# Interface mutations in an antibody Fv against a bacterial MoaD/ThiS family protein

The starting design was an antibody Fv modelled against a mostly helical surface of a bacterial MoaD/ThiS family protein.

Target sequence: METADKNARGCQTAIQVLYFGLVRNAVKEAEETVMLPAGATVRDLLDILCQKHGEPLSDALFTVEGTLTASAMILLDGTNIYYAKGLDTEIDNQKSLHVLLTTTAMAGG

Starting design: VH: QVQLVQSGAEVKKPGSSVKVSCKASGYTSTSYSIHWVRQAPGQGLEWMGIIIPSVLVTYYNQRFKGRVTITADESTSTAYMELSSLRSEDTAVYYCARSEKASGLLLYWGQGTLVTVSS VL: DIVMTQTPLSLSVTPGQPASISCRSSQSLTVSEEKRYLHWYLQKPGQSPQLLIYKASNRASGVPDRFSGSGSGTDFTLKISRVEAEDVGVYYCMQTFDGTRTFGQGTKLEIK

Binder residues are marked HC (heavy chain) or LC (light chain), and residues without either mark belong to the target. Numbering runs sequentially along each chain and follows no antibody scheme.

The second HC loop covered a target helix, with HC I50, HC I52, HC V55 and HC V57 gathered around I48 and Q51. HC S54 hydrogen-bonded to D44, and HC Y59 lay against K52. The light chain met the neighboring stretch, where E55 and D59 flank P56.

Each mutant was made from, and compared with, the best design so far, called the baseline. All structures and binding effects came from computation, and none was measured.

## Light-chain loops along K52 to D59

LC Y37→W enlarged a ring in the first LC loop that rested against E55, P56 and D59 and hydrogen-bonded to D59. The mutant underperformed in silico. Tryptophan touched the same residues without making the hydrogen bond, and the salt bridge from LC K55 to D59 also disappeared. New contacts from the third HC loop apparently could not make up for the polar partners that D59 had lost.

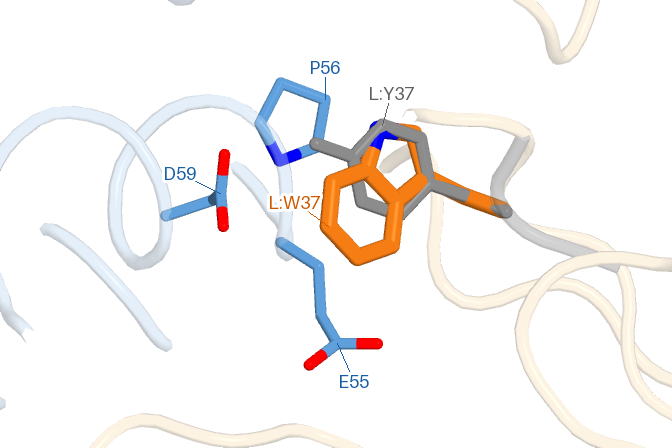
LC Y37→W is shown with the old side chain in gray, the new one in orange, and target E55, P56 and D59 in blue. Here and below, any dashes link polar atoms that lie close in one sampled model; the description keeps to bonds found in a majority of the models.

LC G99→L added a side chain in the third LC loop, where glycine only grazed Q51 through G54. Computed binding stayed about level, and the mutation was not kept. Leucine reached K52, while HC A102 and HC S103 picked up contacts elsewhere, so a larger set of contacts did not in itself improve the design.

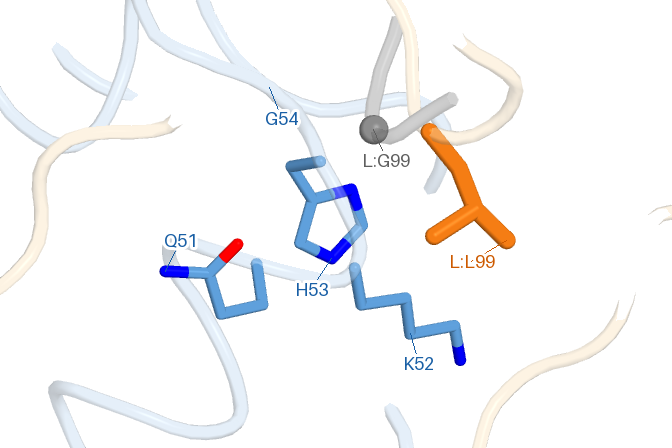
LC G99→L is shown beside target Q51, K52, H53 and G54.

LC G99→I placed an isomer of leucine at the same lightly engaged site. The predicted effect was strongly negative. Isoleucine also reached K52, but LC V31 lost its contact with P56. Because leucine was tolerated, the likely problem was branching next to the backbone, which may have strained the loop or shifted the light chain.

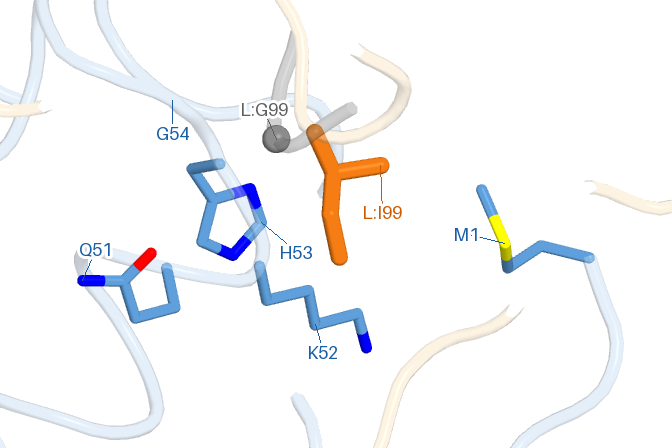
LC G99→I appears with the target stretch from Q51 to G54.

LC K55→H replaced the lysine in the second LC loop that formed a salt bridge with D59. By the score, the mutant was on a par with the baseline. Histidine turned to E55, touching it and forming a hydrogen bond that may have offset the lost charge pair.

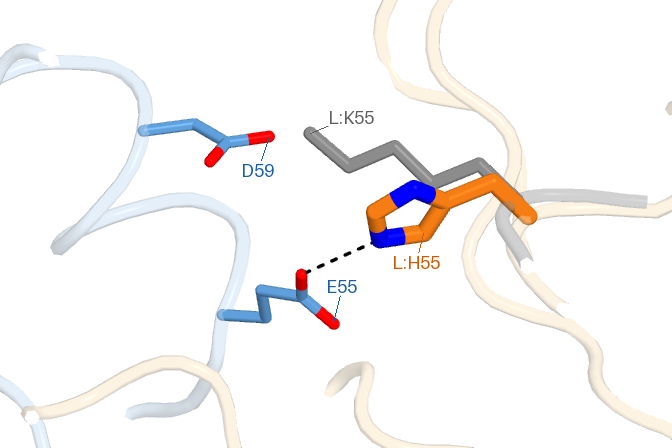
LC K55→H is drawn with target E55 and D59.

## Heavy-chain loops along the target helices

HC G104→R introduced a long, charged side chain in the third HC loop, where glycine had no consistent target contact. The predicted effect was neutral. Arginine lay against E55 and hydrogen-bonded to S58 but formed no salt bridge. These contacts may only have repaid the cost of ordering a flexible side chain and removing its water.

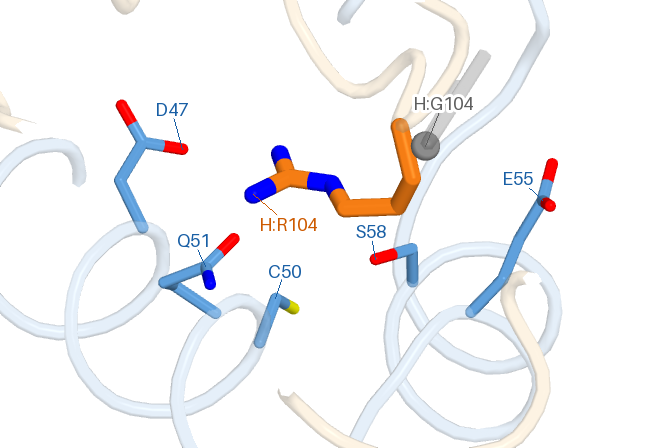
HC G104→R is shown among target D47, C50, Q51, E55 and S58.

HC K101→S shortened a residue in the same loop that brushed S58, F62 and G66. Computed binding hardly moved. Serine made only faint contact with D47 and Q51, suggesting that neither side chain contributed much in this baseline.

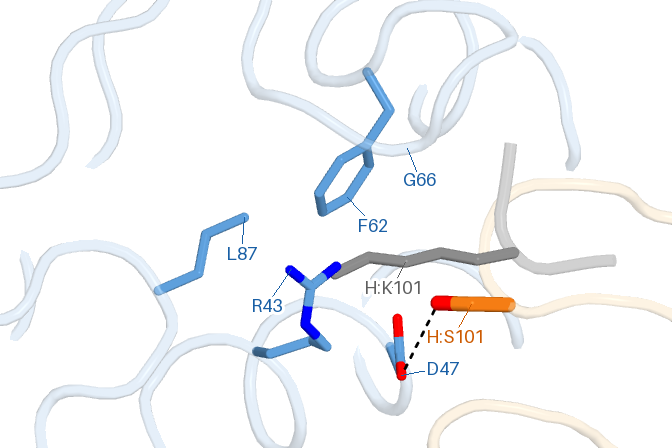
HC K101→S appears with target R43, D47, F62, G66 and L87.

HC I52→Q put a polar amide in the second HC loop, where isoleucine sat against I48 and Q51. This mutant roughly matched the baseline in silico. Glutamine touched D47 and hydrogen-bonded to the I48 backbone, in what seemed an even exchange of nonpolar for polar contact.

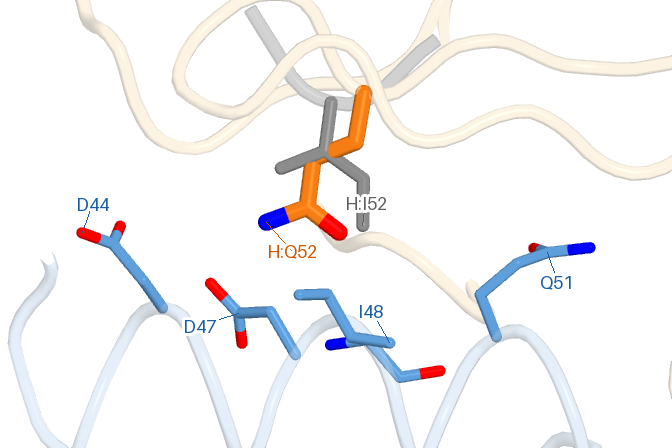
HC I52→Q is drawn beside target D44, D47, I48 and Q51.

## The acidic patch at E55 and D59

LC H39→R altered a residue in the first LC loop that had only marginal contact with E55. No appreciable change in binding was predicted, and the starting design remained the baseline. Arginine formed a salt bridge with E55, but LC V31 came away from P56, possibly cancelling the benefit.

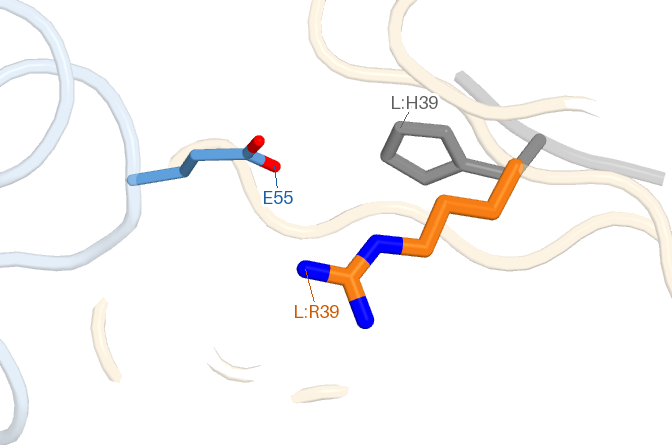
LC H39→R is shown with target E55.

HC S103→R lengthened a residue in the third HC loop that scarcely reached E55. Computed binding went up, and the mutant became the baseline. Arginine formed a salt bridge with D59 and hydrogen-bonded to the backbone of F62 and T63. Its reach and positive charge probably suited a surface offering both carboxylates and backbone carbonyls.

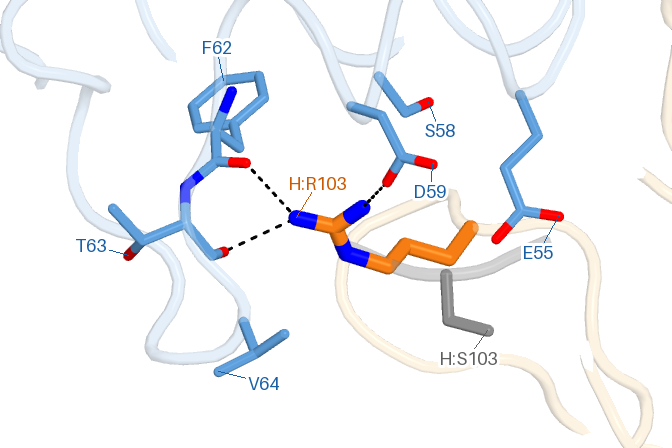
HC S103→R appears with target E55, S58, D59, F62, T63 and V64.

HC R103→I exchanged that arginine, with its links to D59, F62 and T63, for a hydrophobic residue. The mutant was inferior by the score, so arginine stayed. Isoleucine merely skimmed E55 and S58, and the backbone hydrogen bond from LC D98 to K28 was lost. The position appeared to need a long, polar side chain, which neither serine nor isoleucine supplied.

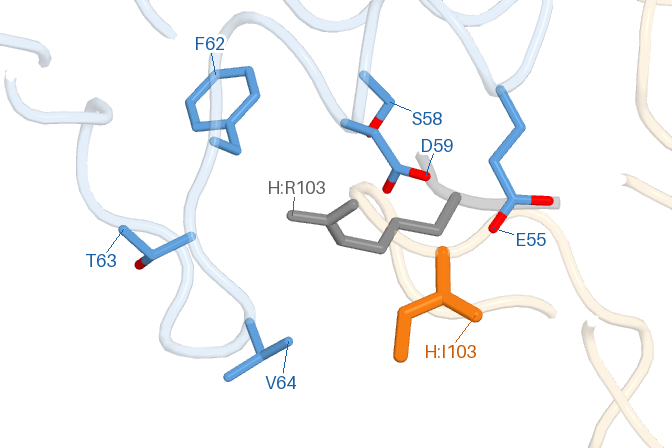
HC R103→I is drawn with target E55, S58, D59 and F62 through V64.

LC Y37→F removed the hydroxyl that bonded to D59 while retaining the ring that lay against E55, P56 and D59. This mutation was predicted to diminish binding. The ring contacts survived, but the hydrogen bond was gone, as were the contacts of HC Y59 with K52 and LC D98 with K28. New bonds from LC K35 to D59 and LC H39 to E55 did not compensate. Together with the tryptophan result, this pointed to a role for the hydroxyl.

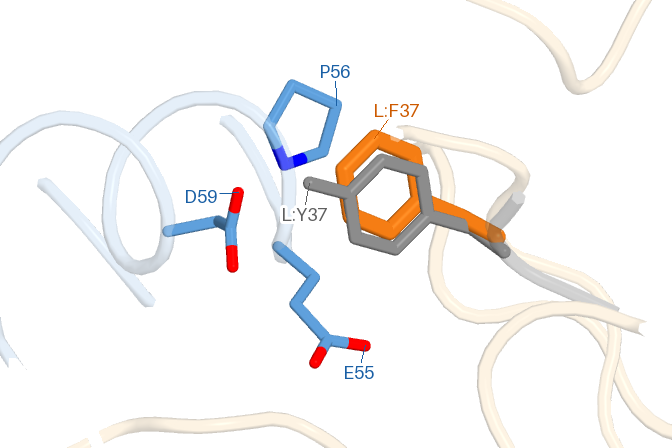
LC Y37→F is shown against target E55, P56 and D59.

LC Y37→N substituted a short amide for the same tyrosine spanning E55, P56 and D59. Computed binding went down sharply. The complex could not be modelled reliably, so no new contacts could be assigned. Asparagine was plausibly too small to cover the surface occupied by the ring.

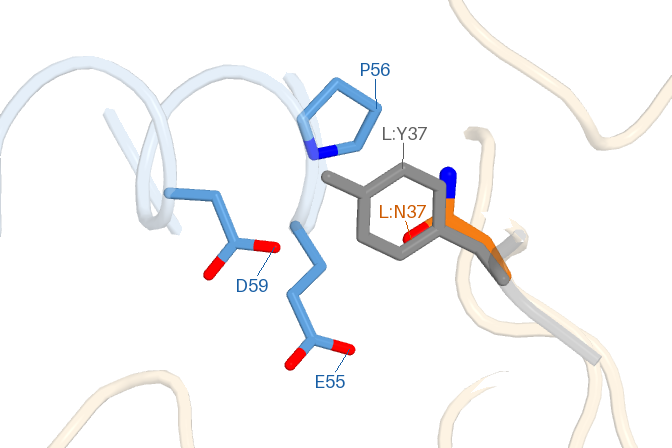
LC Y37→N is overlaid on the baseline's pose, with target E55, P56 and D59.

LC Y37→S retained a hydroxyl but removed the ring that touched P56 and carried the original hydroxyl out to D59. The mutant underperformed by a wide margin in silico. Serine contacted only E55, to which it hydrogen-bonded. HC R103 lost its bonds to D59 and the F62 backbone, and LC D98 lost its bond to K28. Both aromatic replacements had cost less than the small polar ones, suggesting that ring and hydroxyl each contributed, and tyrosine was retained.

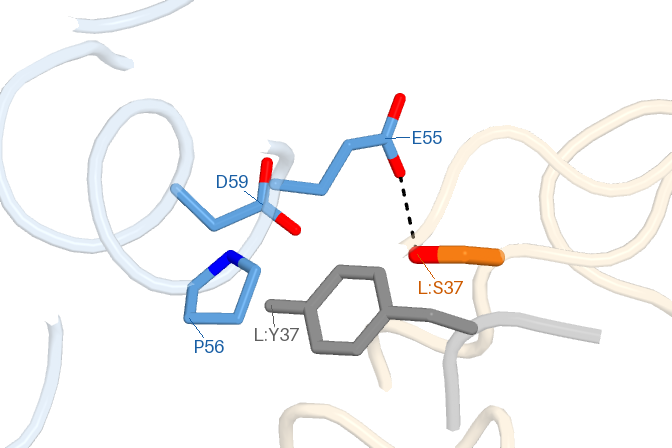
LC Y37→S appears beside target E55, P56 and D59.

## The central stretch from D47 to S58

HC G104→Q added an amide side chain next to HC R103, where glycine now lightly touched E55. The predicted effect was positive, and the mutation joined the baseline. Glutamine hydrogen-bonded to the C50 backbone and settled against G54 and E55. HC A102 gained contact with F62, and LC H39 bonded to E55, while HC R103 traded its bonds to D59 and F62 for contact with V64. The amide may have fitted this stretch of backbone better than arginine had, although the two were tested in different baselines.

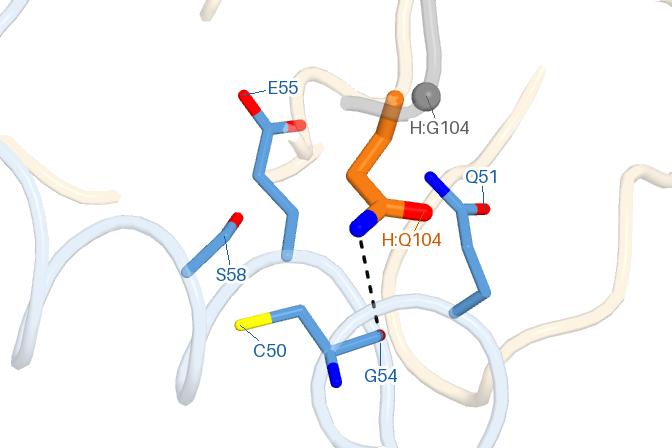
HC G104→Q is shown among target C50, Q51, G54, E55 and S58.

LC T96→V swapped a hydroxyl for a methyl group in the third LC loop, where threonine lay against E55 and bonded to it through both backbone and side chain. Computed binding was essentially unchanged, and threonine stayed. Valine kept only the backbone-to-backbone bond. The third HC loop also shifted, with HC R103 regaining D59 and F62 but leaving V64, and HC Q104 leaving G54. Either the hydroxyl mattered little or this rearrangement masked its loss.

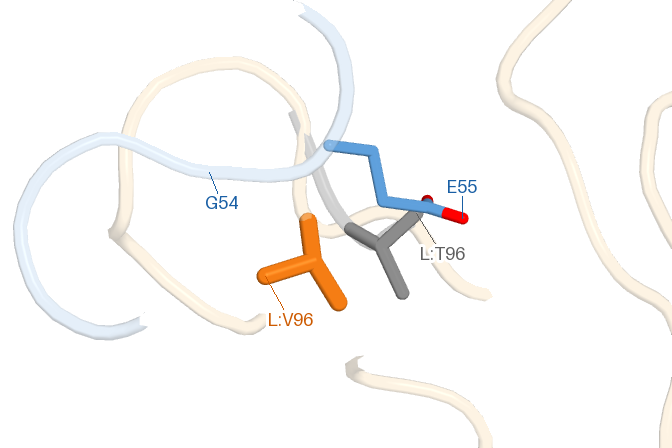
LC T96→V is drawn with target G54 and E55.

HC S33→N extended a residue in the first HC loop that made only glancing contact with Q51. The mutant outperformed the baseline in silico and replaced it. Asparagine hydrogen-bonded to D47, HC I52 also reached D47, and HC K101 gained contact with R43 and a salt bridge with D44. In exchange, HC S31 lost its bond to D47, HC K101 its bond to the E65 backbone, and HC A102 its contact with C50. The benefit probably reflected this wider resettling along the helix as well as the new hydrogen bond.

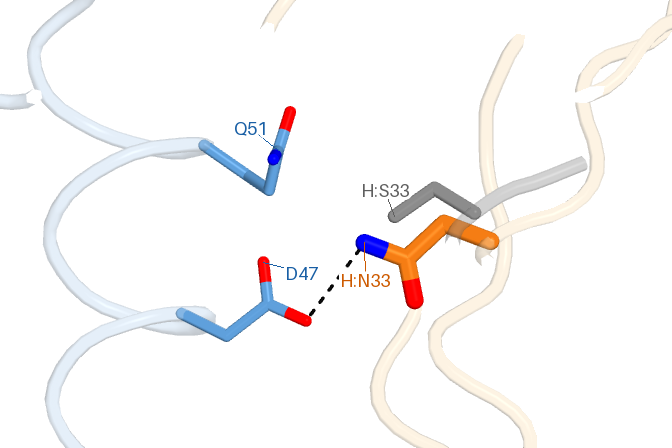
HC S33→N appears with target D47 and Q51.

LC T96→L placed a larger hydrophobic residue at the threonine that touched and hydrogen-bonded to E55. The mutant was neither clearly superior nor inferior by the score and was not carried forward. Leucine kept the backbone bond and rested against E55. Elsewhere, HC V55 reached A40, HC R103 bonded to the T63 backbone, and LC D98 switched to a salt bridge with K28. As with valine, the side-chain hydrogen bond seemed dispensable.

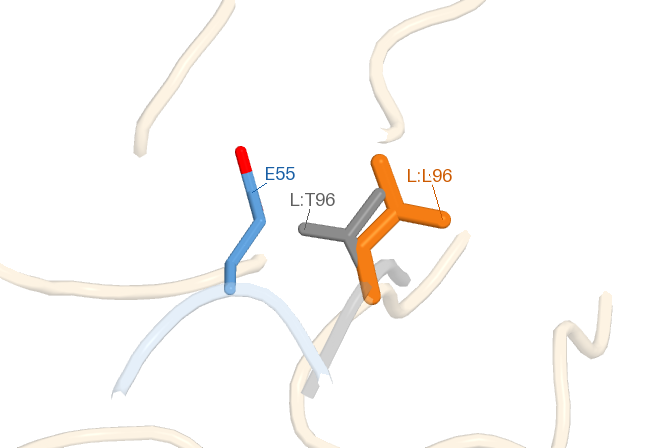
LC T96→L is shown beside target E55.

## The interface as a whole

The best design combined HC S33→N, HC S103→R and HC G104→Q with the original light chain. It was far superior to the starting design by the score, and its interface was predicted with confidence.

Best design: VH: QVQLVQSGAEVKKPGSSVKVSCKASGYTSTSYNIHWVRQAPGQGLEWMGIIIPSVLVTYYNQRFKGRVTITADESTSTAYMELSSLRSEDTAVYYCARSEKARQLLLYWGQGTLVTVSS VL: DIVMTQTPLSLSVTPGQPASISCRSSQSLTVSEEKRYLHWYLQKPGQSPQLLIYKASNRASGVPDRFSGSGSGTDFTLKISRVEAEDVGVYYCMQTFDGTRTFGQGTKLEIK

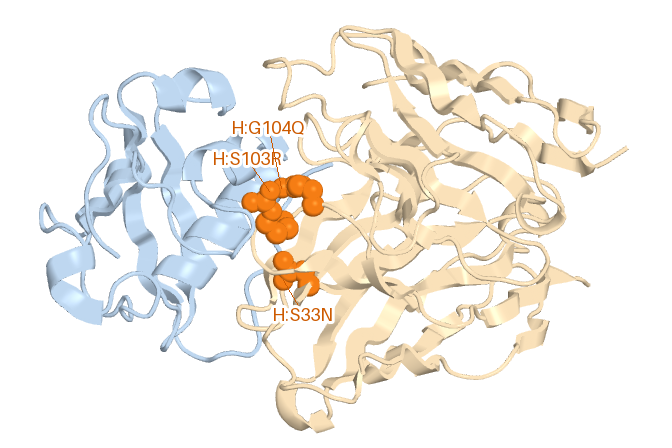
The whole complex is shown with the target in pale blue, the binder in pale orange, and the side chains from HC S33→N, HC S103→R and HC G104→Q as orange spheres.

The predictions favored hydrogen-bond donors able to reach the target's acidic side chains and exposed backbone. These were asparagine at HC 33 for D47, glutamine at HC 104 for the C50 backbone and S58, and arginine at HC 103, which paired with E55 and D59 in the best design. HC K101 paired there with D44 and D47, although its replacement had been neutral before those contacts formed. The largely hydrophobic second HC loop covered I48 and Q51 and tolerated glutamine at HC 52.

On the light chain, the predictions favored tyrosine at LC 37, with its ring against P56 and its hydroxyl at D59. LC 96 accepted nonpolar side chains that preserved its backbone bond to E55, and LC 55 accepted histidine. They argued against replacing LC Y37, especially with a small polar residue, and against isoleucine at LC 99 or HC 103. Positive charge alone was not enough, since arginine at LC 39 or HC 104 brought no predicted gain.